# Editing a nanobody against a SHOCT domain-containing protein

Let's begin with the surface the nanobody covered: a stretch of helices and loops where aromatic and aliphatic side chains lay among charged ones. It belonged to our target, a SHOCT domain-containing protein from the Terrabacteria group. Every structure and outcome here was computed, and none was measured at the bench.

The target sequence: MKISGPQDREPTAQELQELEKLKAIIERTIADGKLTKAEFTRIKNVIRADNKVTFEEMRLVTTLIYEKIEIGELVWVWD

The starting nanobody: QVQLQESGGGLVQPGGSLRLSCAASGTLTKYTALGWYRQAPGKERELVASIFGKSPILYAESVEGRFTISRDNVKNTLYLQMNSLKPEDTAMYYCRDEKKESWGQGTQVTVSS

Predicted starting complex, target first:
């Protein structure tokens, strides 16, 4: 991963483990091509569980959720 | 490609308020995902808030209730209203298009008595 901000670094082993857990949760949640408000709230709670949200976690949200919504592979279900 | 420029940082006393601005050079659309990040000295970059379309806004737990992210599509500007500032909010603040690999230069926020 290349970051042009104040500091570049590689993720730690613990961060990689948490990223894999988050990825799996998101993939299971969006498997039917739909994402509800409640499901997104659960994903947010997972992201915030360690009292910070890293750039790497947001990259997963961007690639697995936001980009898929943009190309029509995933749709929001809002009431 | 949207380019982003941060402004509005400064020195403020604890309990004070600041509003950060992020001017975009291109047109913001409903598919433009935007975020504010911060990095304190000796610490890692962390998300402060992220906004995408009509989705629920994602705030870091440490700022929820005190900070508000918003965007003005007419002015092509992303905002971060920061209230009840604390010394631990001291950091360089960056706005970001969440789909891009690059960061801006940032704007410094210093909360000190």

Residues are numbered sequentially along each chain, not by an antibody scheme. At the outset, the binder's framework lay against target Val53, Phe55 and Met58. CDR1 met target Ile69 and Glu70, CDR2 spanned target Phe40 and Tyr66, and CDR3 formed salt bridges with target Arg59 and Glu70. A script made each candidate from the best design so far, which I'll call the parent.

## Glu98Gln

Computationally, the binder carrying Glu98Gln bound far less favorably than the parent. In this CDR3 position, both the acid and the amide only grazed target Met58 and Thr62. The edit removed a negative charge, but the contacts did not explain so large a loss.

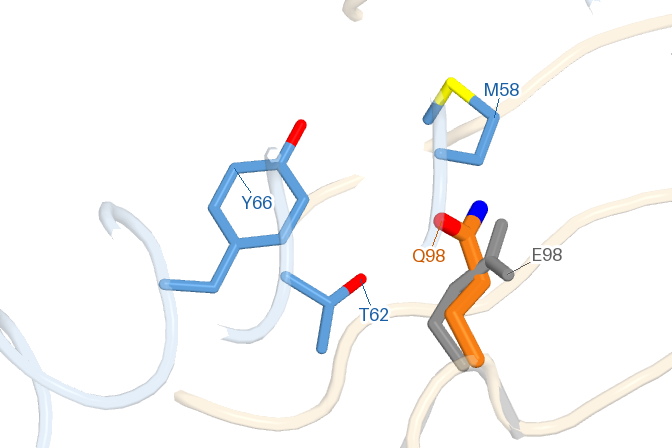
Glu98Gln near target Met58, Thr62 and Tyr66, with the old side chain gray, the new one orange and target residues blue. The close-ups each come from a single predicted structure, whose polar contacts are dashed; the text counts only contacts that most of the models share.

## Tyr31Ala and Lys99Tyr

So here was the deal with Tyr31Ala plus Lys99Tyr: predicted binding was far worse. In the parent, CDR1's Tyr31 rested on target Ile69 and Glu70, while CDR3's Lys99 touched target Thr62 and formed a salt bridge with Glu70. The candidate could not be placed reliably on the target. Losing the ring, the charge or both may have been responsible.

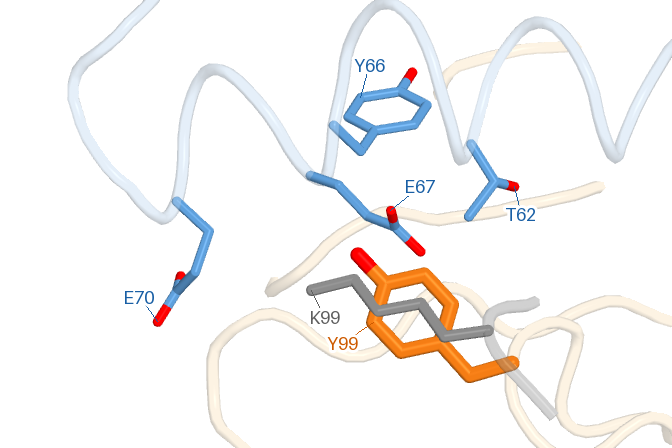
Lys99Tyr with target Thr62, Tyr66, Glu67 and Glu70.

## Glu98Leu

Consider Glu98Leu, which sharply worsened modelled binding. Like glutamate, leucine only brushed target Met58 and Thr62, and it added a faint touch on Tyr66. Binder Arg45 even gained a salt bridge to target Asp8, so the contacts again left the loss unexplained. The starting design remained the parent.

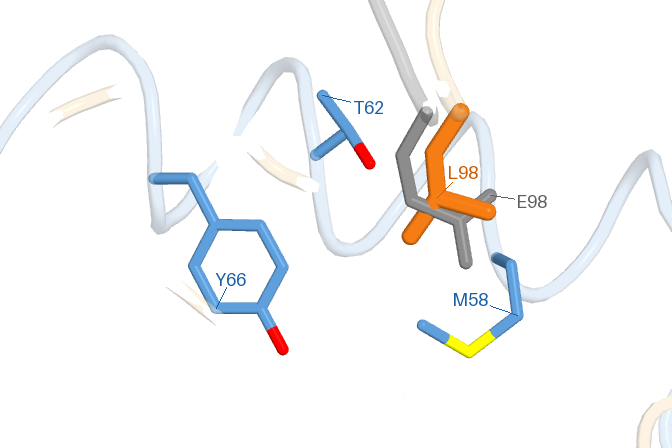
Glu98Leu with target Met58, Thr62 and Tyr66.

## Tyr31Asn and Pro56Met

It seemed that Tyr31Asn and Pro56Met, placed in the parent, were favorable to predicted binding, and both were carried forward. Asn31 kept target Glu70 but let go of Ile69. In CDR2, Pro56 had met only target Phe40, whereas the longer, flexible methionine also reached Ile69 and Trp76. Binder Ser50 and Ser55 gained hydrogen bonds to target Tyr66 and Trp76, respectively. Better filling of a hydrophobic patch was a plausible reason, though neither edit was tested alone.

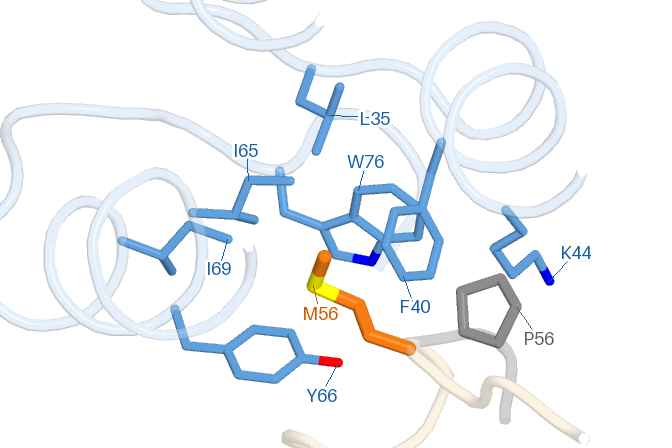
Pro56Met among target residues including Phe40, Tyr66, Ile69 and Trp76.

## Ser55His

Against the new parent, Ser55His was predicted to leave binding about unchanged. This CDR2 position traded a hydrogen bond to target Trp76 for ring packing against Trp78, perhaps an even exchange. The parent kept its serine.

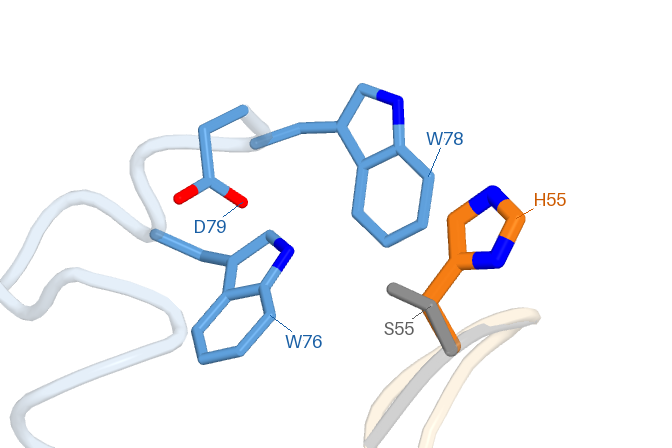
Ser55His with target Trp76, Trp78 and Asp79.

## Leu58Ile

The verdict on Leu58Ile was a computed improvement, and this candidate became the parent. Leucine in this CDR2 position had leaned only on target Lys44. Isoleucine kept that contact and added target Phe40, Ile47 and Met58. The two side chains are the same size, so branching closer to the backbone probably suited this largely hydrophobic surface.

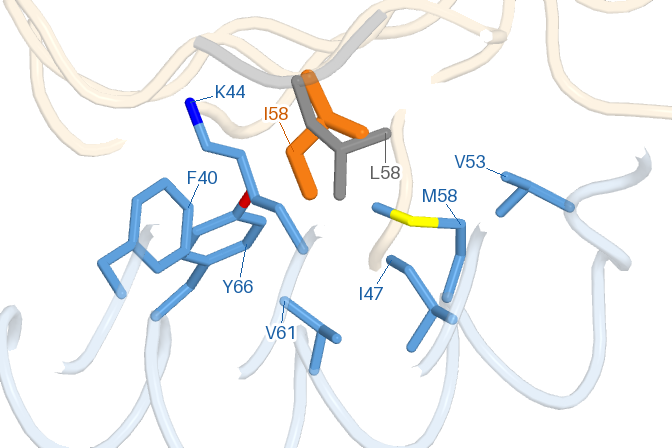
Leu58Ile among target residues including Phe40, Lys44, Ile47 and Met58.

## Asn31Gln and Glu98Leu

Computationally, the binder carrying Asn31Gln and Glu98Leu bound less well than the parent. Position 31 stayed on target Glu70. Glu98 had by now settled against target Thr62, which leucine merely skimmed. Some packing appeared elsewhere, but binder Leu47 lost its backbone hydrogen bond to target Val53, and binder Glu46 and Ile58 lost contacts too. Those losses may have outweighed the gains.

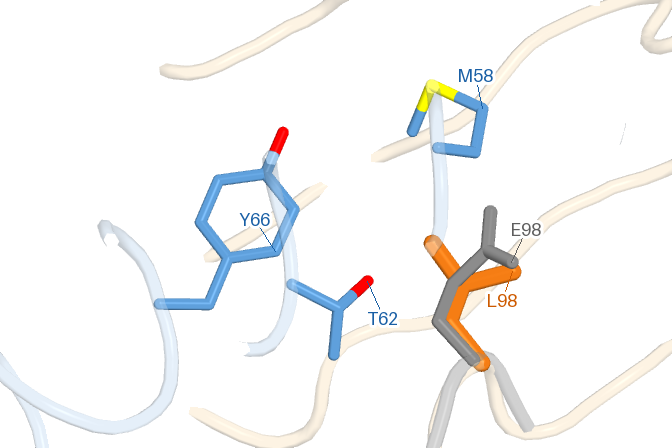
Glu98Leu beside target Met58, Thr62 and Tyr66.

## Gly53Arg

Here was the story with Gly53Arg: modelled binding stayed about the same, and the parent stood. The CDR2 glycine had grazed target Asp79, and arginine grazed Ile69 and Glu70 instead. Its positive charge formed no salt bridge despite the nearby acid, which may explain the lack of effect.

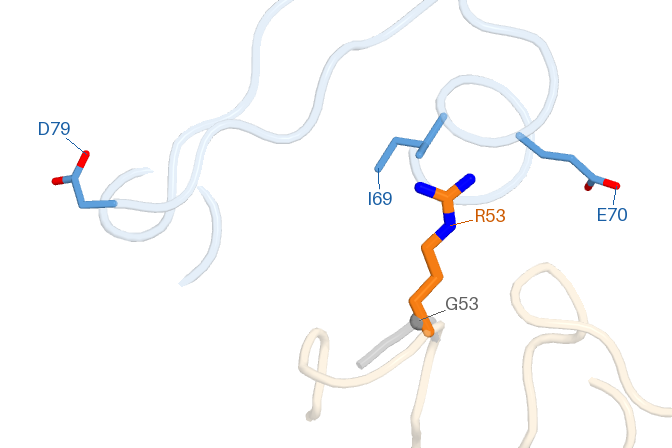
Gly53Arg with target Ile69, Glu70 and Asp79.

## Ile58Phe and Lys99Arg

Now take Ile58Phe with Lys99Arg, which greatly weakened predicted binding. The bulkier phenylalanine reached target Arg48 and Val53 but gave up Phe40. Lys99 had lain against target Glu67 and formed a salt bridge with Glu70; arginine, though equally charged, hardly touched either. Either edit could have done the damage, but conserving charge had not conserved the bridge.

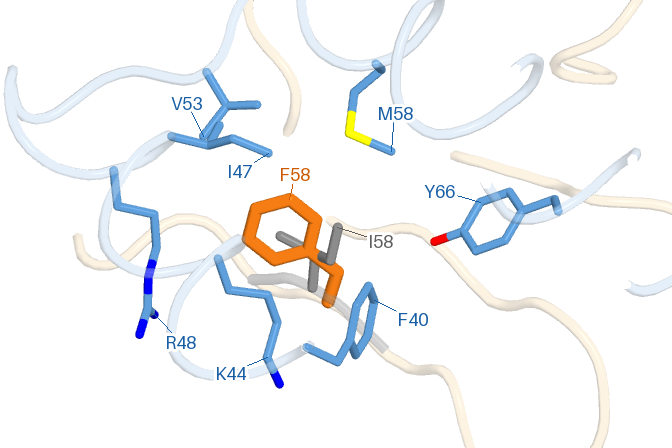
Ile58Phe among target residues including Phe40, Lys44, Arg48 and Val53.

## Phe52Trp

Phe52Trp, placed in the parent, appeared unfavorable to computed binding. The CDR2 phenylalanine sat on target Tyr66 and Ile69, and tryptophan kept both while adding Glu70. Binder Lys99 picked up target Thr62, but binder Glu46, Ile58 and Glu98 lost their respective contacts with target Lys52, Ile47 and Thr62. The larger ring may have nudged the rest of the interface out of place.

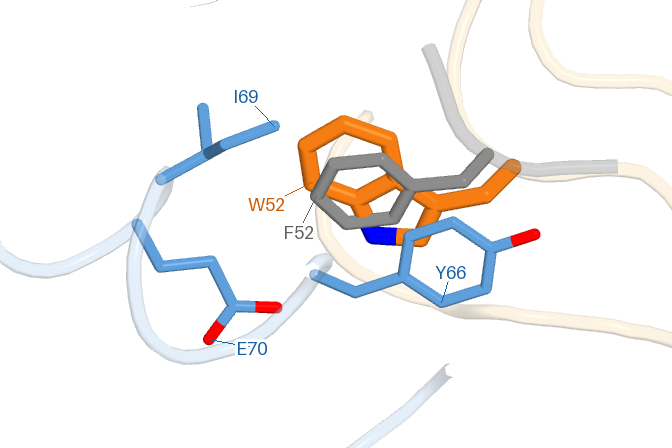
Phe52Trp with target Tyr66, Ile69 and Glu70.

## Thr29Gly

Against the parent, Thr29Gly was predicted to make little difference, and it was not kept. Neither residue at this CDR1 position had a lasting contact with the target. Nearby, target Glu70 simply exchanged binder Asn31 for Phe52 as a packing partner.

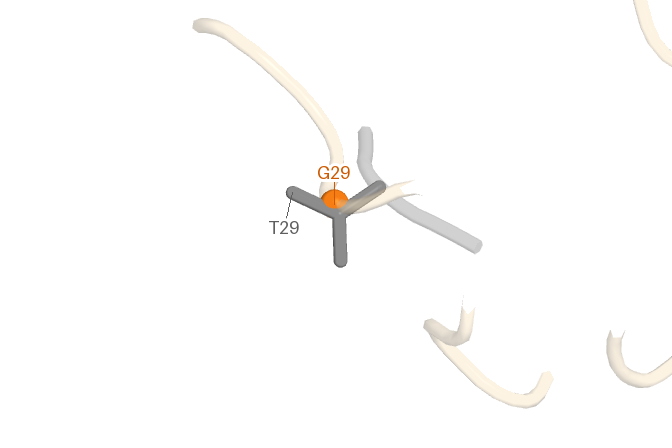
Thr29Gly, with no target residue close enough to draw.

## Ser55His and Ile58Met

For Ser55His with Ile58Met, the computed result was a step back from the parent. Histidine retained serine's contact with target Trp78 but dropped its hydrogen bonds to Trp76 and Asp79. The binder's new methionine held target Lys44, Ile47 and Met58 but missed Phe40. Because Ser55His had been neutral in an earlier parent, position 58 was the likelier cause.

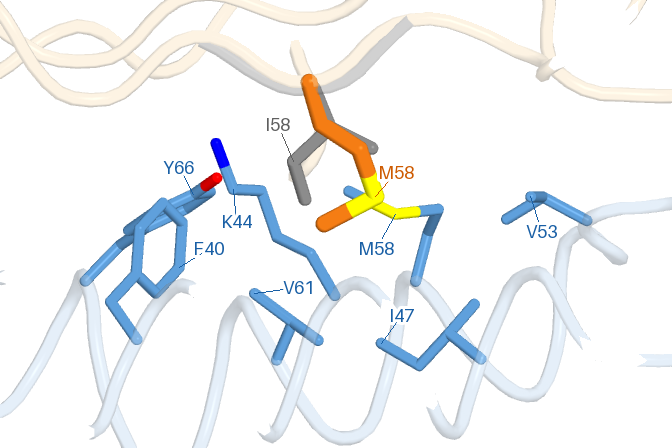
Binder edit Ile58Met among target residues including Phe40, Lys44, Ile47 and Met58.

## Asn31Trp, Phe52Leu, Gly53Asp and Ile58Val

In the calculations, the binder carrying Asn31Trp, Phe52Leu, Gly53Asp and Ile58Val bound far less favorably than the parent. Trp31 gained target Ile69, Leu52 lost it, and Asp53 found no stable partner. The shorter Val58 fell away from target Phe40 and Ile47. The whole binder shifted, and among other losses its framework Trp103 left target Phe55. No single edit could be blamed.

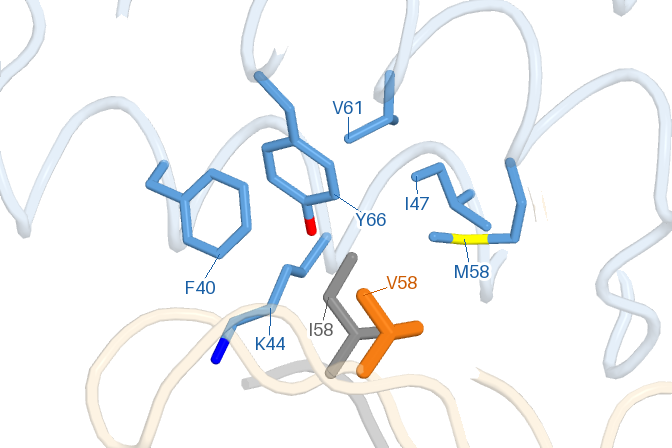
Ile58Val among target residues including Phe40, Lys44, Ile47 and Met58.

## Asn31Tyr and Ser55His

So what about Asn31Tyr with Ser55His? Predicted binding was about the same, and the parent stayed. Tyrosine recovered target Ile69, histidine again gave up serine's hydrogen bonds while touching target Trp78, and binder Glu98 slipped off target Thr62. That tyrosine could return so quietly hinted that Pro56Met had mattered more in the earlier pair.

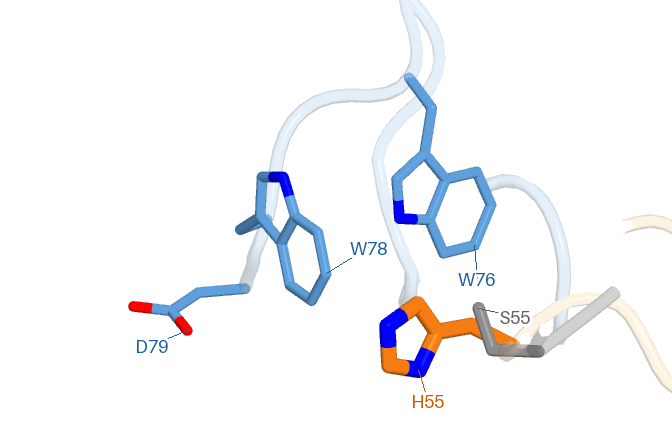
Ser55His beside target Trp76, Trp78 and Asp79.

## Gly53Arg, Ser55His, Arg96Lys and Glu98Gln

Together, Gly53Arg, Ser55His, Arg96Lys and Glu98Gln seemed favorable to modelled binding, and all four were carried forward. Arg53 only brushed target Ile69 and Glu70, while His55 replaced serine's hydrogen bonds with packing against both Trp76 and Trp78 of the target. In CDR3, Lys96 and Gln98 kept their predecessors' contacts with target Phe55 and Thr62, respectively.

Notice that Gly53Arg and Ser55His had each been neutral alone, and Glu98Gln had been very costly in the starting design. Arg96Lys was never tried alone. The edits apparently depended on their surroundings, in ways the contacts did not resolve.

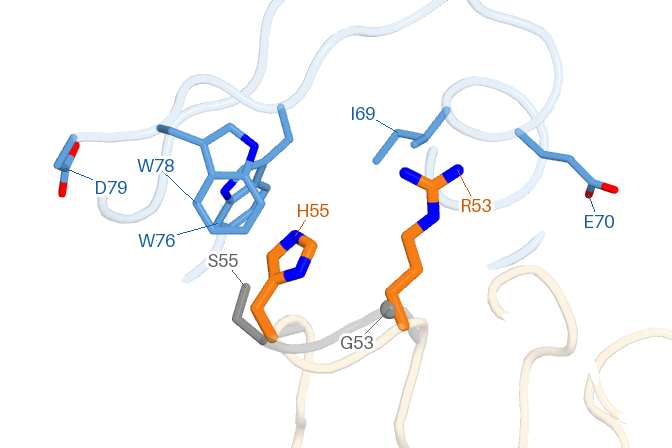
Ser55His and Gly53Arg with target Ile69, Glu70, Trp76, Trp78 and Asp79.

## Asn31Glu, Arg53Tyr, His55Ser and Ile58Thr

Against that parent, Asn31Glu, Arg53Tyr, His55Ser and Ile58Thr were predicted to make a far poorer binder. No trustworthy bound arrangement emerged, so I can reason only from the old contacts. Glu31 may have been repelled by target Glu70, and polar Thr58 may have suited target Phe40 and Met58 poorly. The candidate also lacked the lightly engaged Arg53 and the histidine that had met both target tryptophans.

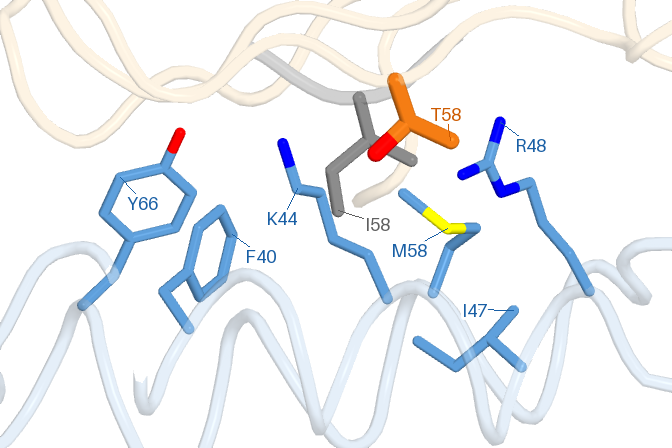
Ile58Thr among target residues including Phe40, Lys44, Ile47 and Met58.

## The edits carried forward

The best design combined Tyr31Asn, Gly53Arg, Ser55His, Pro56Met, Leu58Ile, Arg96Lys and Glu98Gln. It was predicted to bind far better than the starting nanobody, and its interface was modelled with confidence.

The final sequence: QVQLQESGGGLVQPGGSLRLSCAASGTLTKNTALGWYRQAPGKERELVASIFRKHMIIYAESVEGRFTISRDNVKNTLYLQMNSLKPEDTAMYYCKDQKKESWGQGTQVTVSS

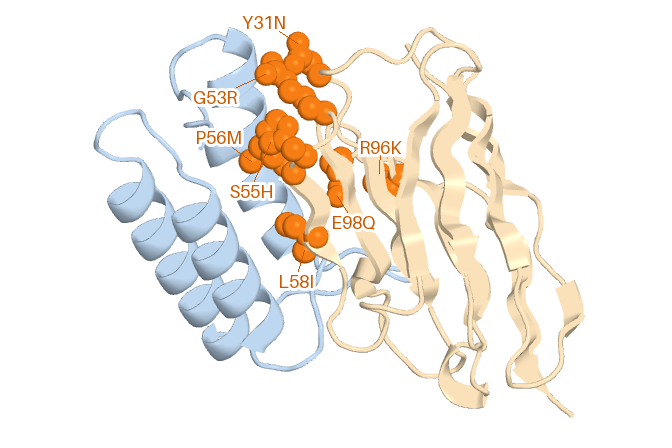
The whole final complex, with the target pale blue, the binder pale orange and side chains that differ from the start as orange spheres.

## What this target wanted

The predictions favored well-fitted hydrophobic side chains in CDR2. Methionine at 56 spanned target Phe40, Tyr66, Ile69 and Trp76. Isoleucine at 58 reached target Phe40, which leucine, phenylalanine, methionine and valine all missed. At 52, phenylalanine did better than tryptophan. Binder positions 29 and 53 were more forgiving, 31 accepted asparagine or tyrosine, and 55 accepted serine or histidine.

The favored designs also kept binder Lys99 paired with target Glu70. Unedited residues carried much of the rest: aromatic Tyr37 and Trp103 on target Phe55, Leu47 bonded to the backbone of target Val53, and acidic Glu44, Glu64 and Glu101 facing the target's basic residues.

The predictions argued against enlarging binder Phe52 and, though only through combined edits, against replacing Ile58 or Lys99. They also called for care with Glu98, whose replacement was favored only as glutamine and only alongside other edits.